User: An arginine on a loop stands out in the mostly helical binding site of this TerB family tellurite resistance protein from Chryseobacterium. How does the starting minibinder meet it?

Target: MGILFSTDTVRSLNKRQKLAMLTVVKTISDNATDSTKRLNQQKILTKYLSTFELNDIAMSNYEQHLIRIDLRSLTPNQRDYFIVMGHELLGSIQDRRLEDYNTLFEAFQSYGNITSSEFSGTIERLRGNSY

Starting binder: SKEVEKLRKKIKSMSKEKRENYIVVLRFIHHELEDKGYDLSPYNLKSIDLSDGKPSDKDLKTIADFLKSFKEIQEELKNQ

Advisor: The structures are models, and every verdict on binding is a prediction drawn from them, not a measurement. That arginine, R96, meets Q74 on the binder's third helix. The second helix does most of the packing, against the target's L90, L98, Y101 and F105. Residues numbered above 80 belong to the target, the rest to the binder. Each candidate is built on the reference, the best design so far.

User: What does N21M+Q74D do?

Advisor: It is predicted to bind far more weakly. On the second helix, methionine cannot keep N21's hydrogen bonds to Q109 and S116, and nearby packing thins. D74 gains a salt bridge with R96 but loses the bond to its backbone.

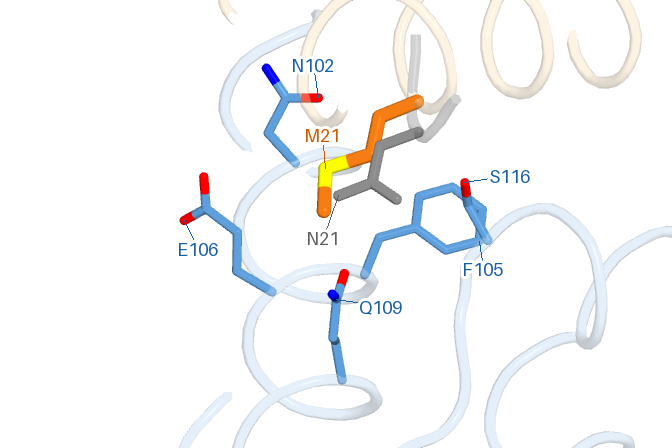
N21M near the target's F105, Q109 and S116, with the old side chain gray, the new orange and target residues blue. Each close-up shows one of several predicted models, with close polar atoms joined by dashes; some don't hold up in repeat predictions, and the text doesn't count them.

User: And I29E+Q74Y?

Advisor: Predicted binding is greatly reduced. E29, on the second helix, hydrogen-bonds to Y101, placing a charge where isoleucine offered nonpolar packing. Y74 leaves R96 for Q94, the binder shifts, and K18 loses its salt bridge with E106.

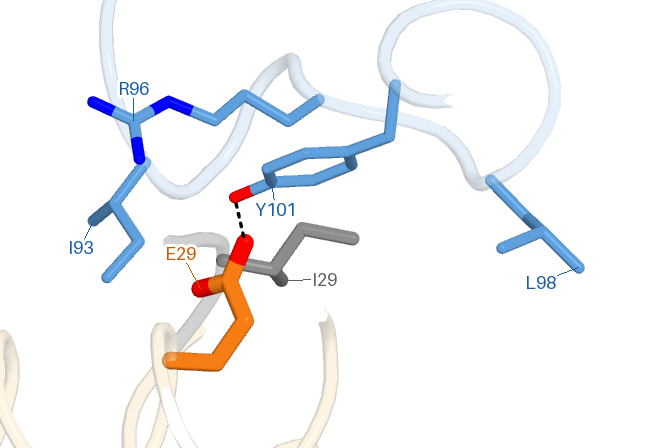
I29E with the target's I93 and Y101.

User: How about F28H+I29L?

Advisor: This candidate is predicted to bind much worse. F28 lies against H87, L90, G91 and Y101; the smaller, polar histidine bonds to H87 but loses G91 and Y101, plausibly underfilling that patch. L29 still touches Y101.

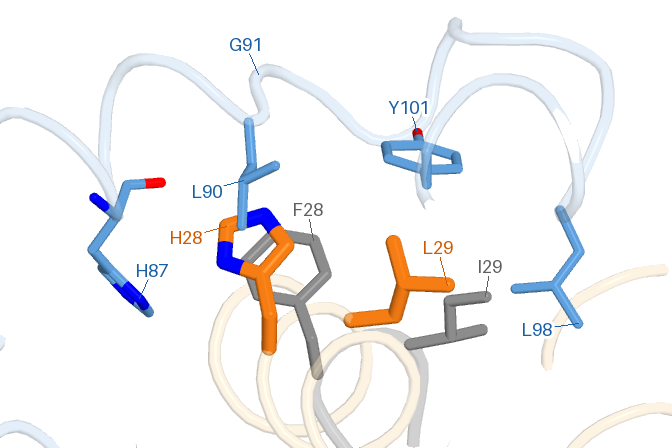
F28H+I29L with the target's H87, L90 and Y101.

User: What about L26K+E32L?

Advisor: These second-helix mutations are predicted to weaken binding sharply. L26 rests on L98 in the reference, while E32 only grazes H87. Lysine may suit that leucine poorly, but the model finds no reliable placement, so the new contacts are unknown.

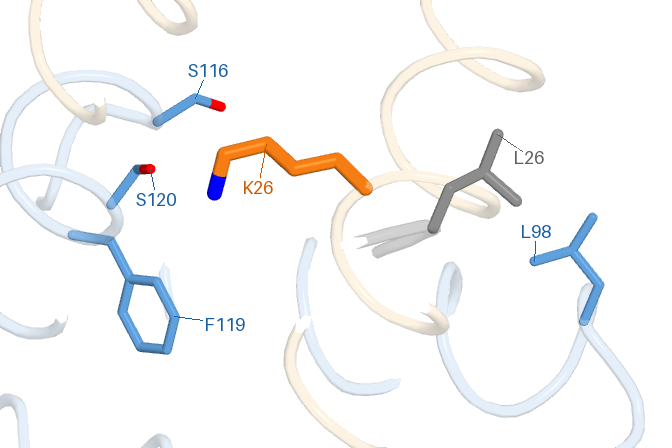
L26K, overlaid on the earlier pose, with the target's L98.

User: And V25I alone?

Advisor: It is predicted to bind better and becomes the reference. This second-helix residue keeps Y101 and F105 and trades N102 for L90. The extra carbon probably fills the hydrophobic surface more fully.

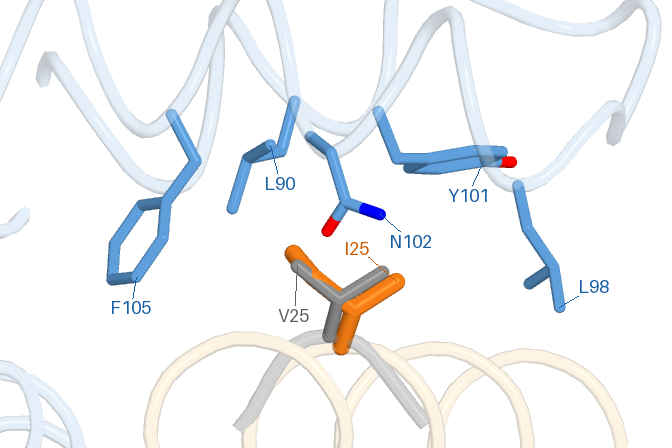
V25I among the target's L90, Y101 and F105.

User: What happens with N21W+L77D?

Advisor: Predicted binding is much reduced. W21 keeps the Q109 bond and spreads onto F108, T115 and F119, but V24 loses F105 and F119, and K18 loses E106, suggesting crowding. Position 77, on the third helix, makes no lasting contact before or after.

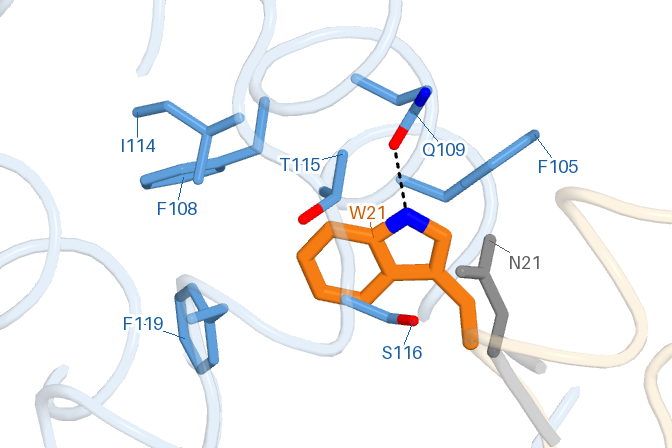
N21W with the target's F105, F108, Q109 and F119.

User: How does V24F+L77E fare?

Advisor: It is predicted to bind more tightly, and both mutations carry forward. F24 keeps valine's contacts with F105, S116 and F119 and adds S120 and L90, which I25 gives up. E77 forms a salt bridge with R96. Fuller packing and charge pairing could each contribute.

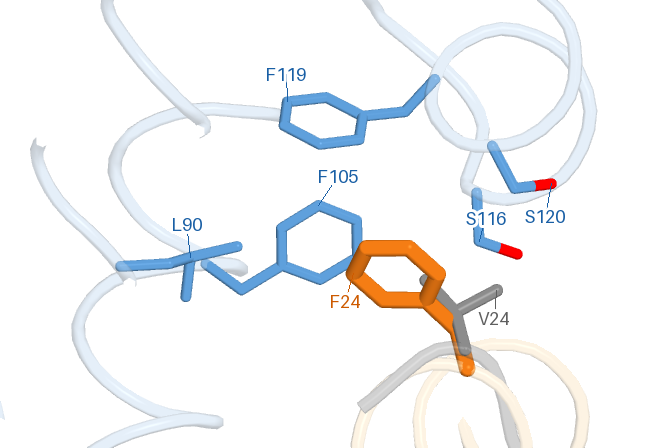
V24F with the target's L90, F105 and F119.

User: And H31M+E32I?

Advisor: The pair is predicted to bind far worse. In the reference, these second-helix residues have polar partners: H31 leans on R127, and E32 hydrogen-bonds to Y101. Nonpolar replacements may be mismatched, though no dependable pose emerges to show it.

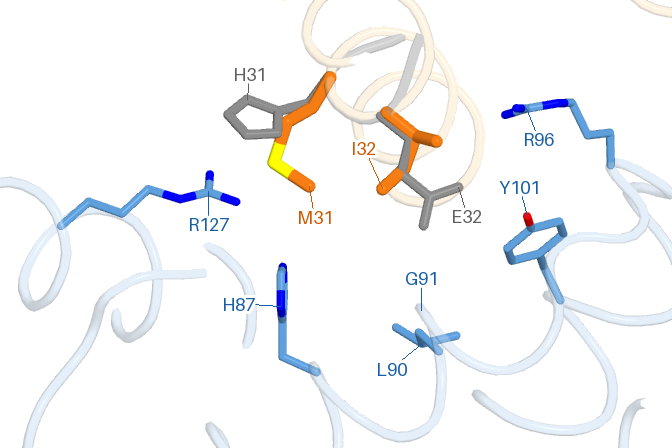
H31M+E32I, overlaid on the earlier pose, with the target's Y101 and R127.

User: What does N21T do?

Advisor: It is predicted to weaken binding greatly. Threonine stays on F105 but bonds to S116 instead of Q109, perhaps lacking the amide's reach. Q74 also loses its packing against R96.

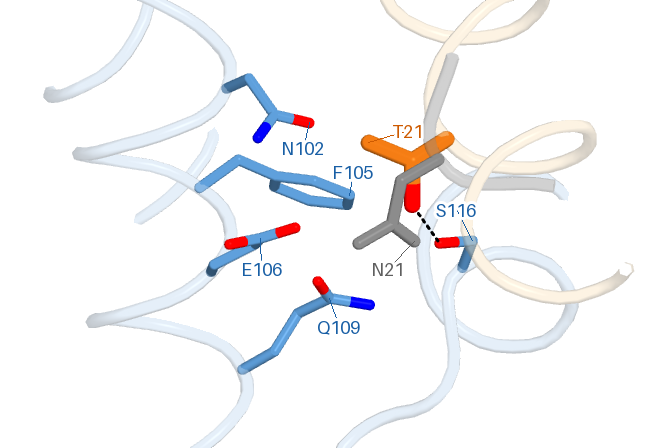
N21T with the target's F105, Q109 and S116.

User: How about E17K+E32D?

Advisor: Predicted binding is improved, making this the reference. The shorter D32 exchanges the Y101 hydrogen bond for a salt bridge with R96. Position 17, early in the second helix, only brushes Q109 either way. Elsewhere, I25 trades F105 for N102, L26 leaves L98, and Q74 switches to D95's backbone. The bridge may explain the gain, but neither mutation appears alone.

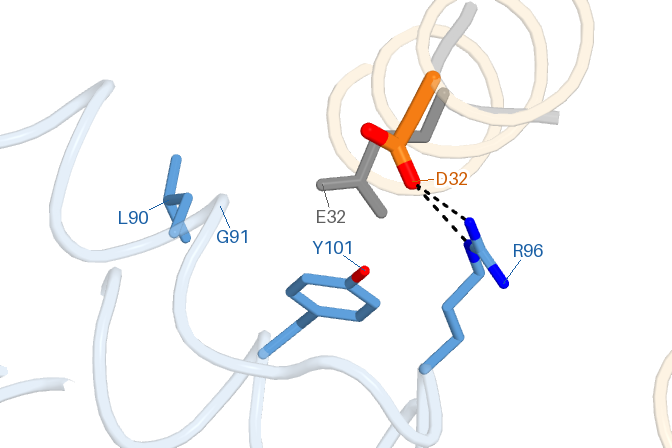
E32D with the target's R96 and Y101.

User: And N21D+F24L?

Advisor: It is predicted to bind much more weakly. D21 loses Q109, bonds to S116 and brings negative charge near E106, where repulsion is likely. The smaller L24 no longer reaches L90 or S120.

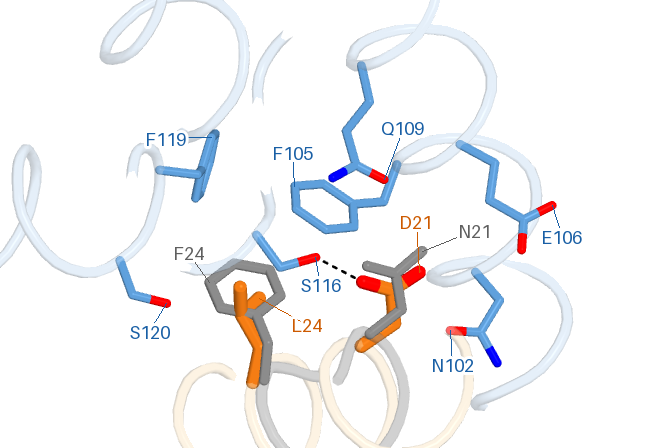
N21D+F24L with the target's F105, E106 and S120.

User: What about N21S?

Advisor: This candidate is predicted to bind worse. Serine keeps F105 but loses Q109, bonding to S116 through backbone instead, and F24 slips off S116. As with threonine, a short hydroxyl side chain seems a poor substitute for the amide.

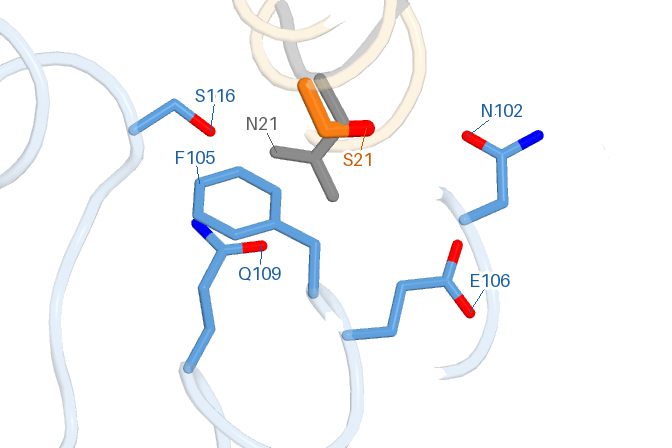
N21S with the target's F105, Q109 and S116.

User: And E77L?

Advisor: Predicted binding is reduced. Restoring leucine removes the salt bridge and leaves only a glancing contact with R96. Although I25 regains F105 and L26 regains L98, the charge pair appears to be worth more.

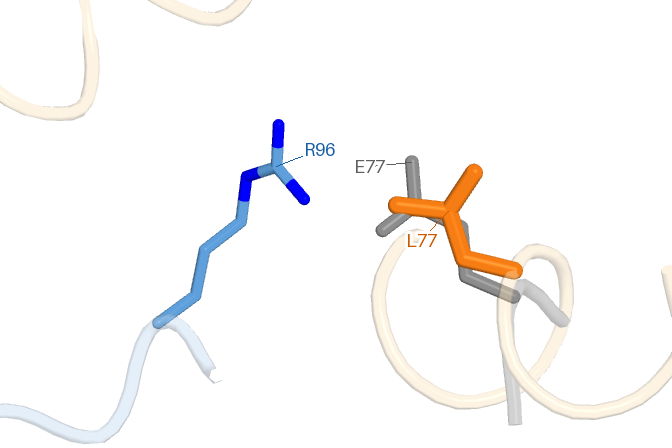
E77L beside the target's R96.

User: What happens with N21D+L33I?

Advisor: It is predicted to bind far worse. On the second helix, I33 touches R96 just as leucine does. D21 again loses Q109 and sits near E106, making it the likelier cause.

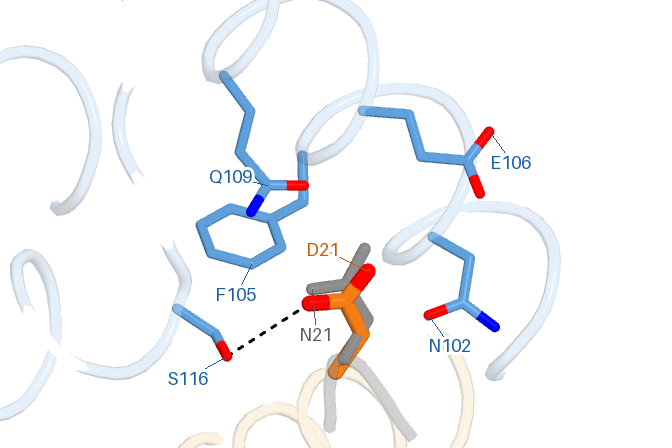
N21D with the target's E106, Q109 and S116.

User: How does F28L+F70R fare?

Advisor: Together they are predicted to weaken binding substantially. L28 moves from L90 and G91 toward F105, F119 and I123, while F24 loses L90 and F105, and N21 loses Q109. On the third helix, R70 replaces packing against R96 with a bond to its backbone, possibly at the cost of pairing like charges.

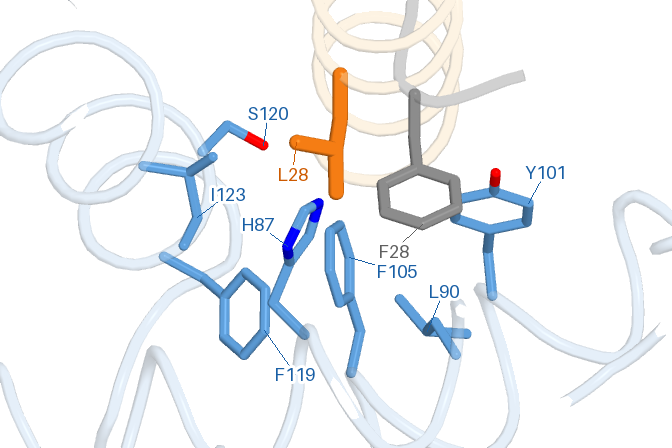
F28L with the target's H87, Y101, F119 and I123.

User: And F28L+Q74N?

Advisor: It is predicted to bind more weakly. Here L28 keeps L90 and Y101 but misses H87 and G91, apparently covering less than the ring. N74 bonds to R96 instead of D95's backbone, while D32 loses its salt bridge and H31 its hydrogen bond to R127.

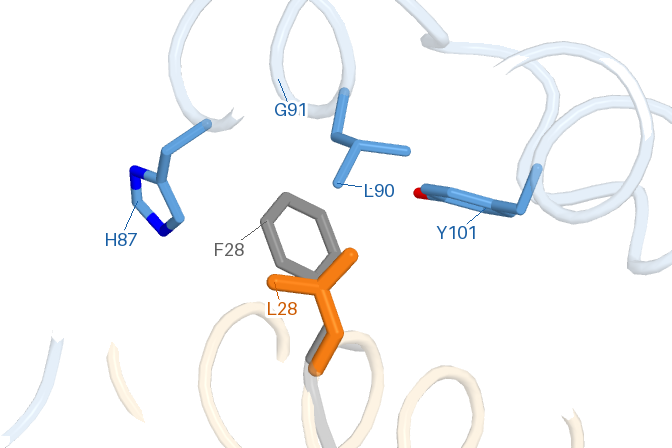
F28L with the target's H87, L90, G91 and Y101.

User: What about I25V+E77L?

Advisor: Predicted binding is greatly reduced. V25 keeps Y101 and N102 and adds L98, while L77 touches R96 without a salt bridge. The drop exceeds that of E77L alone, again favoring isoleucine at 25, though the contacts do not show why.

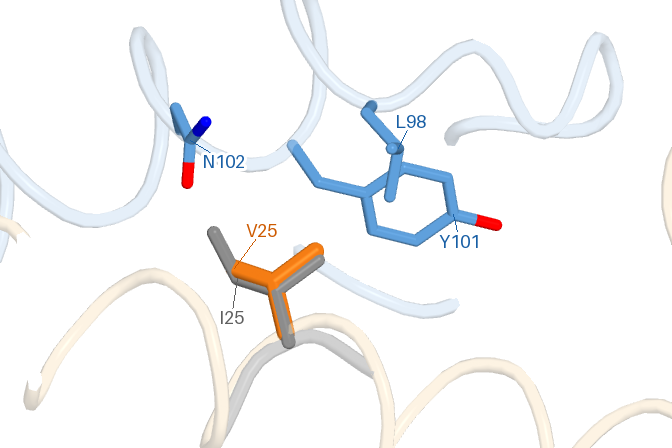
I25V with the target's L98, Y101 and N102.

User: Which design comes out best, and what does this target want?

Advisor: The reference carrying E17K+V24F+V25I+E32D+L77E is predicted to bind far better than the start, with a confidently modelled interface.

Final binder: SKEVEKLRKKIKSMSKKKRENYIFILRFIHHDLEDKGYDLSPYNLKSIDLSDGKPSDKDLKTIADFLKSFKEIQEEEKNQ

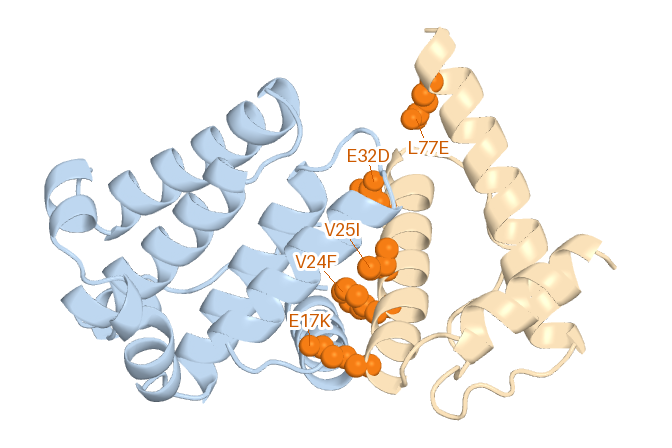
The whole final complex, with the target pale blue, the binder pale orange and side chains that differ from the start as orange spheres.

The predictions favor a hydrophobic face on the binder's second helix: phenylalanine at 24 against L90, F105 and F119, isoleucine at 25 and 29 against Y101, and phenylalanine at 28 over H87, L90 and G91. Around it, they favor asparagine at 21 for Q109, lysine at 18 for E106, histidine at 31 for R127, and acids at 32 and 77 for R96, with F70 and Q74 meeting the same loop.

They disfavor replacing N21, shrinking 24, 25 or 28, putting charge at 26, 29 or 70, and making 31, 32 or 77 nonpolar. Only the preferences at 21, 25 and 77 rest on single mutations; the others are inferred from pairs or from contacts.